# Designing a minibinder for a Frankia helix-turn-helix protein

The target is an HTH lacI-type domain-containing protein from Frankia sp. BMG5.23, possibly just one domain of it.

Target sequence: MGDTVPDSPVSVHTVVRVSGWTGTGYHLRMANPPNLDALRALAEKVETAERTLDDARRERDEAIRDVRKATTHTVDEIAEAARVSPSTVKTVIRGIR

Starting binder, 87 residues: PSVIERIAAAVAADFRKDPELRRTFRRLVEEDGGSLARLIAFIAVLFEGEEDAESIYLLRAIERMSEGERRRLVRRVRRALREVEAQ

Backbone model:
């Protein structure tokens, strides 16, 4: 049910001020009643995001292995670039994932 | 502290800093009933390539462990993970 209207006297159209849309936060409300179909759609969205994240991790891990094979960069340098710990890099290189 | 406790403390420090490392270890534990050999390889790799005397010593100690000691080490490291995740 909508946020409290500002105390401005009214339905002044300037309350909708175009500037209000730039960088202002809003409270989100569901337009329809909660329902199981909406919940199922959100669950699918979560599952898709998880698959996308797993794919990105596999791609990053393969790049870690490629850099190790093709360069003389240290484990520490690879870890910094990939934004993981050196321990994680070592597990990727050794194939313990 | 025992060798097992020293290893677990070092692994716990890594677990606190690295959620990917925790995820990897959990997956290894769940995989096919948790292969002892793979879990020990995971723990050992964390000390490989380190040049400090403690890491070298602990890696050598892992290599010399009996099967019983390795099972105790894995049990202790699993407890360390649970403790880290409770935070």
């Amino acid at each position: 049910m909508g946020d409290t209207v500002p105390d401005s006297p009214v339905s002044v159209h300037t309350v909708v001020r175009v500037s209000g849309w730039t960088g202002t936060g809003y409270h989100l409300r569901m337009a329809n009643p909660p329902n199981l179909d909406a919940l199922r759609a959100l669950a699918e969205k979560v599952e898709t995001a998880e698959r996308t994240l797993d794919d990105a991790r596999r791609e990053r891990d393969e790049a870690i292995r490629d850099v190790r094979k093709a360069t003389t960069h240290t484990v520490d340098e690879i870890a910094e670039a990939a934004r993981v710990s050196p321990s994680t890099v070592k597990t990727v290189i050794r194939g313990i994932r | 502290p025992s060798v097992i406790e020293r290893i677990a403390a070092a692994v716990a420090a890594d677990f606190r800093k690295d959620p990917e490392l925790r995820r990897t270890f959990r997956r290894l534990v769940e995989e096919d009933g948790g292969s002892l050999a793979r879990l020990i390889a995971f723990i050992a790799v964390l000390f490989e390539g380190e040049e400090d005397a403690e890491s070298i010593y602990l890696l050598r100690a892992i290599e010399r462990m009996s099967e019983g000691e390795r099972r105790r080490l894995v049990r202790r490291v699993r407890r360390a993970l649970r403790e880290v995740e409770a935070q």

The site includes a charged helical stretch (target D54, R57, R60, D61) and the segment from target V84 to R97, where loops flank a short helix. All structures and outcomes here are computed predictions, untested by experiment.

## Around the third helix

Q: Binder L46 (helix 3) touches target S87, and loop residue E48 pairs with target R94; both make backbone hydrogen bonds to target K90. What follows from L to F at position 46 and E to R at position 48?

A: The variant is a poorer predicted binder, with no reliable placement. Arginine may repel the positive residues nearby, though phenylalanine could also contribute.

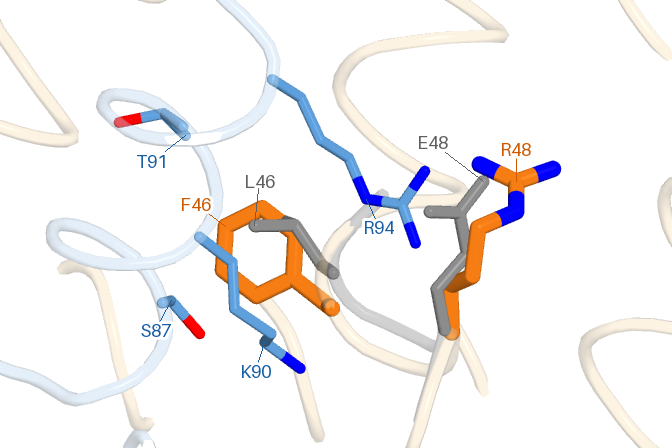
Positions 46 (L to F) and 48 (E to R) near target K90 and R94, with old side chains gray, new ones orange and target residues blue. Throughout, dashed lines are the polar contacts of just the one model drawn; the text counts only contacts that most of the models share.

Q: In helix 3, binder F42 rests against target T91 and I96, and V45 against target K90, R94 and I96. How do F to M at position 42 and V to K at position 45 fare?

A: They are predicted to diminish binding sharply, leaving the arrangement uncertain. Lysine plausibly suits this hydrophobic contact between positive residues poorly.

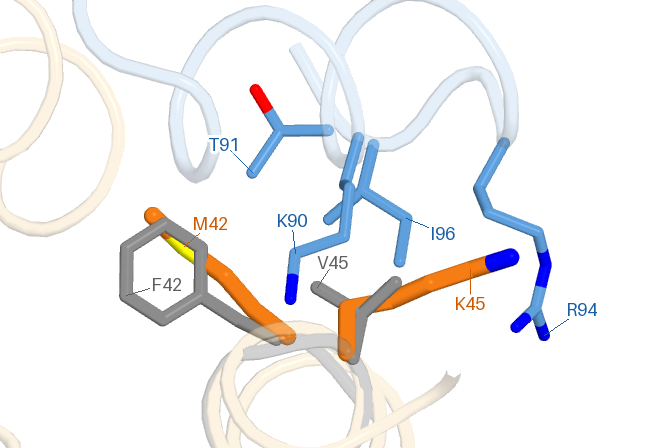
Positions 42 (F to M) and 45 (V to K), overlaid on the working design's pose, near target K90, T91, R94 and I96.

## The second helix and nearby loops

Q: Binder E20 (helix 2) forms salt bridges with target R57, R60 and R97. What does E to Y at position 20 do?

A: It is predicted to be deleterious. Tyrosine meets target R57 and T88 and hydrogen-bonds to target D61, apparently too little to replace the salt bridges and binder T24's hydrogen bond to target R97, which also disappears.

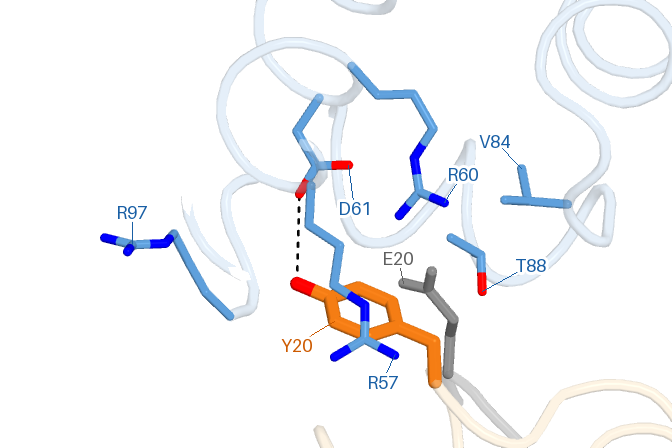
E to Y at position 20, near target R57, R60, D61 and R97.

Q: Binder D14 (helix 1) hydrogen-bonds to target S87, and loop residue D18 to target S85 and T88. What about D to Q at position 14 with D to K at position 18?

A: Predicted binding falls steeply, and no trustworthy complex emerges. The short aspartates probably suit these hydroxyl groups, but their roles cannot be separated here.

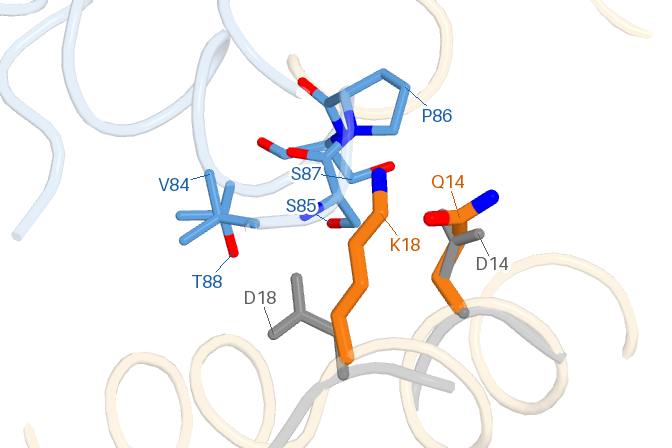
Positions 14 (D to Q) and 18 (D to K), overlaid on the working design's pose, near target S85, S87 and T88.

Q: Binder E20 pairs with the target's arginines, and loop residue E50 with target K90. What comes of E to P at position 20 and E to K at position 50?

A: This is a much poorer predicted binder, without a dependable pose. Both acids are gone, and proline may also distort helix 2.

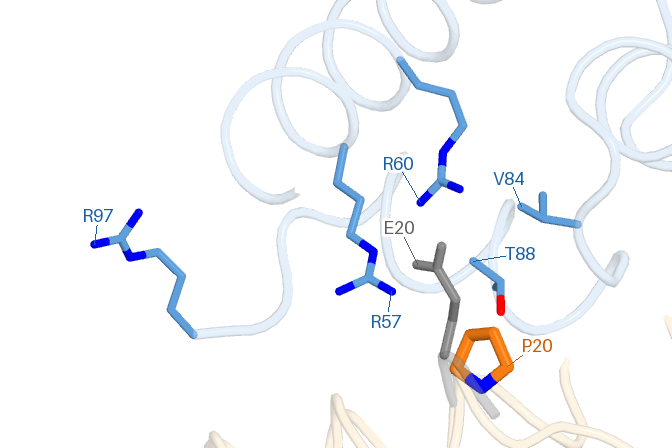
E to P at position 20, near target R57, R60 and R97.

Q: Binder E20 and T24, both in helix 2, make polar contacts with target R97. How does E to Y at position 20 fare alongside T to I at position 24?

A: The pair is predicted to be beneficial and becomes the working design. Y20 lies against target R57, D61 and T88, hydrogen-bonding to D61, while I24 meets target T91 and R97. Since tyrosine alone loses ground, isoleucine makes the difference in this setting, probably through nonpolar contact.

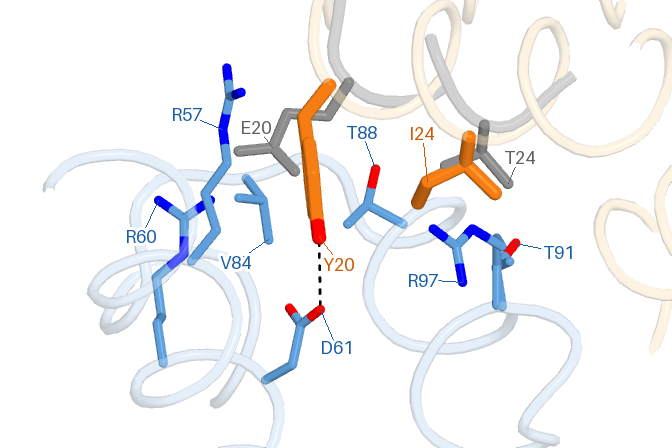
Positions 20 (E to Y) and 24 (T to I), near target R57, D61, T91 and R97.

## Facing the target's short helix

Q: Binder L21 (helix 2) contacts target S87 and T88, while A41 (helix 3) grazes target I96. What follows from L to N at position 21 and A to E at position 41?

A: They are predicted to be strongly deleterious. N21 hydrogen-bonds to target T91 and E41 pairs with target R94, but binder D18 loses its bond to the backbone of target S85. Burying polar groups may cost more than the new bonds return.

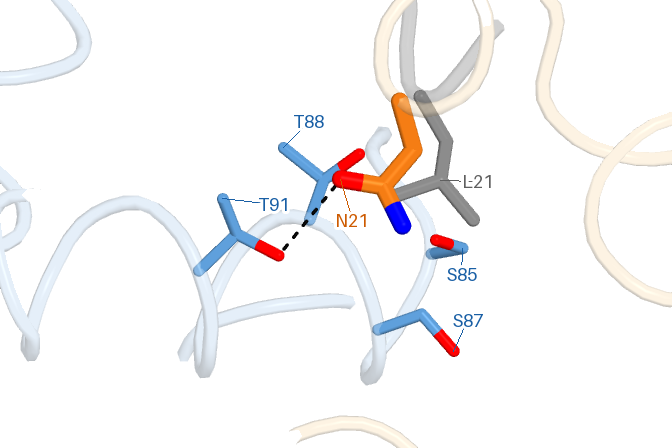
L to N at position 21, near target S87, T88 and T91.

Q: Binder D14 hydrogen-bonds to target S87; loop residue E31 has no lasting target contact. What about D to Y at position 14 and E to Y at position 31?

A: The changes are predicted to diminish binding. Y14 only brushes target S87, Y31 stays unengaged, and binder D18 loses some contact with target S85. A weakened polar network is the likely cause.

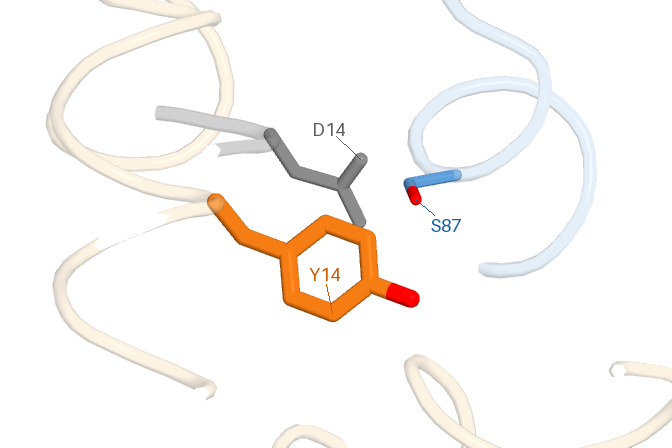
D to Y at position 14, near target S87.

Q: Binder D14 bonds to target S87, and I24 touches target T91 and R97. How do D to H at position 14 and I to S at position 24 fare?

A: A far poorer predicted binder results, with its placement unresolved. Losing either the aspartate's bond or the isoleucine's nonpolar surface could be responsible.

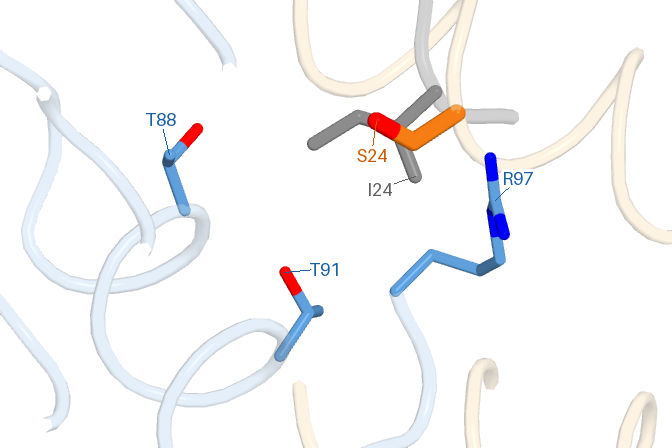
I to S at position 24, near target T91 and R97.

Q: Binder L21 sits against target S87 and T88, and I24 against target T91 and R97. What comes of L to W at position 21 with I to Q at position 24?

A: Binding is predicted to diminish greatly. W21 touches target S87 and hydrogen-bonds to target T91, but Q24 scarcely reaches target R97, and binder Y20, L28 and V45 lose contacts. Tryptophan may wedge the surfaces apart, while glutamine replaces isoleucine poorly.

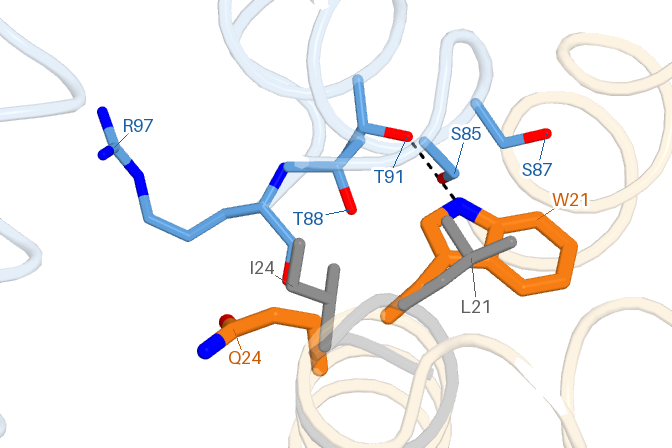
Positions 21 (L to W) and 24 (I to Q), near target S87, T91 and R97.

Q: Binder L21 contacts target S87 and T88. What does L to A at position 21 do alone?

A: It is predicted to boost binding greatly and joins the working design. Alanine only skims target T88. Binder D14 switches from target S87 to S85, D18 gains target V84, and some helix 3 contacts rearrange. A small side chain seemingly lets its neighbours settle better.

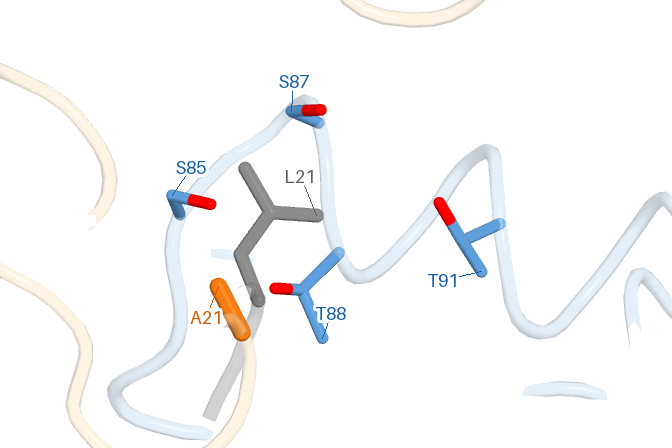
L to A at position 21, near target S85, S87 and T88.

## Across the helical face

Q: Binder R23 (helix 2) pairs with target D54 but lies near the positive target R57; A41 touches target I96. What follows from R to E at position 23 and A to Q at position 41?

A: The variant is a better predicted binder, and both changes are kept. E23 lightly touches target R57, Q41 retains target I96, and binder R27 takes over the salt bridge to target D54. Relieved repulsion may help, though neither change is tested alone.

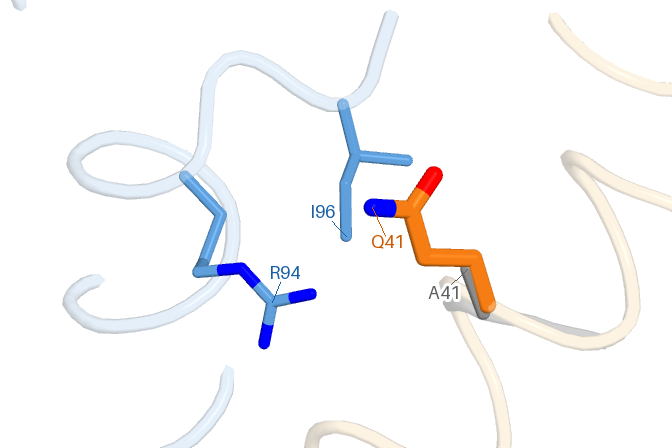
A to Q at position 41, near target R94 and I96.

Q: Binder D18 touches target V84 and hydrogen-bonds to target S85 and T88; F42 contacts target T91. What about D to L at position 18 and F to Y at position 42?

A: The pair is predicted to be highly deleterious, with no convincing complex. Leucine cannot make aspartate's side-chain hydrogen bonds, a likely cause, although tyrosine's hydroxyl may also interfere.

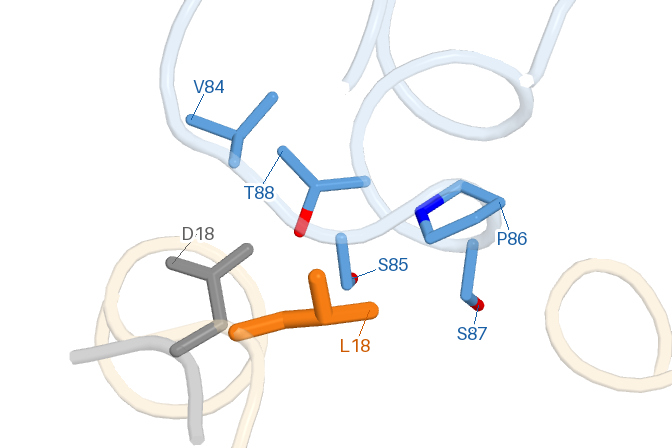
D to L at position 18, overlaid on the working design's pose, near target V84, S85 and T88.

Q: Binder V45 contacts target K90, R94 and I96. What does V to I at position 45 do?

A: It is predicted to be neutral, so valine stays. Isoleucine keeps the backbone hydrogen bond to target K90 and touches target K90 and T91, while binder F42 loses target T91. The contacts appear to trade evenly.

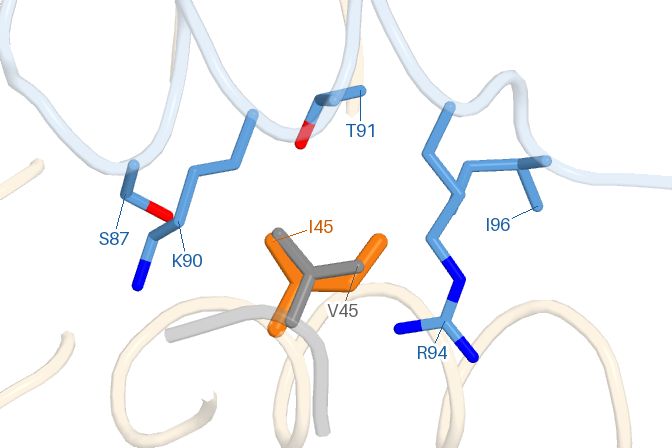
V to I at position 45, near target K90, T91, R94 and I96.

Q: Binder A21 grazes target T88, and E23 grazes target R57. How do A to I at position 21 and E to L at position 23 fare?

A: Together they give a much poorer predicted binder. L23 remains marginal, while I21 meets target S87 and T91. Binder D14 returns to target S87 and I24 loses target T91, suggesting that bulk at position 21 undoes the fit alanine allows.

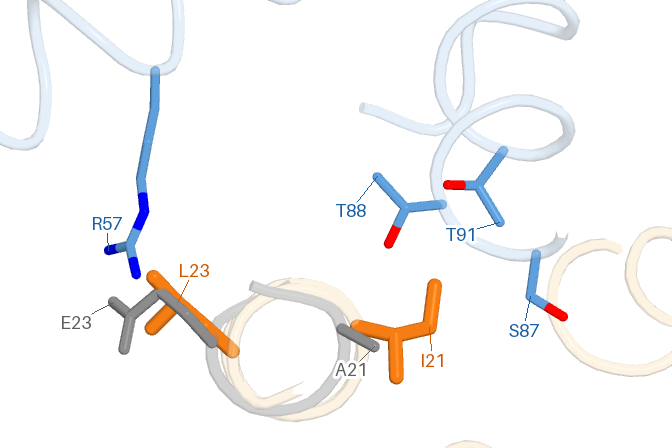
Positions 21 (A to I) and 23 (E to L), near target R57, S87 and T91.

Q: Binder E23 just reaches target R57, and I24 rests on target T91. What comes of E to D at position 23 with I to F at position 24?

A: They are predicted to diminish binding severely, and the binder cannot be placed reliably. The ring may be too bulky, or aspartate may weaken the helix.

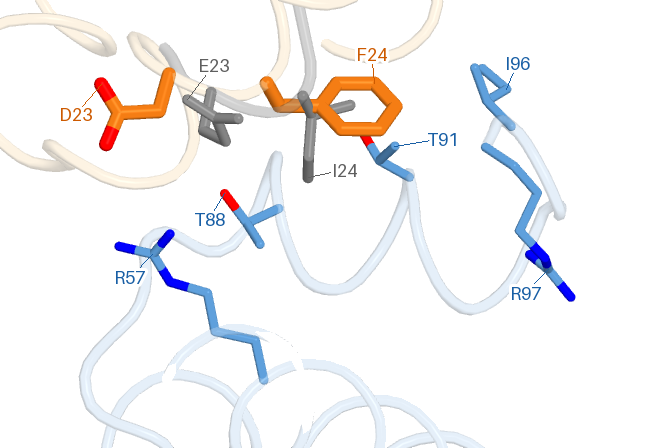
Positions 23 (E to D) and 24 (I to F), near target R57 and T91.

## What this target wants

The best design carries Y20, A21, E23, I24 and Q41. It is a far better predicted binder than the start, with a confidently modelled interface.

Final sequence: PSVIERIAAAVAADFRKDPYAREIFRRLVEEDGGSLARLIQFIAVLFEGEEDAESIYLLRAIERMSEGERRRLVRRVRRALREVEAQ

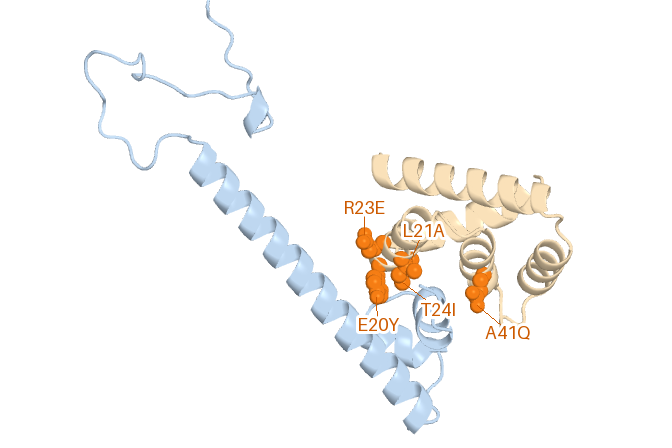
The whole final complex, with the target pale blue, the binder pale orange and side chains that differ from the start as orange spheres.

The predictions favor a small residue at binder position 21, with isoleucine at 24 against target T91. Binder Y20 reaches target R57, D61 and T88, but is favored only in the company of I24. Binder L28, Q41, F42 and V45 cover target T91, I96 and their neighbours; position 45 accepts valine or isoleucine.

Around these contacts, the predictions favor binder aspartates at 14 and 18 for the hydroxyls of target S85 and T88, glutamates at 48 and 50 for target R94 and K90, and R27 for target D54.

They disfavor bulk at binder position 21, serine, glutamine or phenylalanine at 24, and positive charge facing the target's lysine and arginines, although much of that evidence comes from paired changes.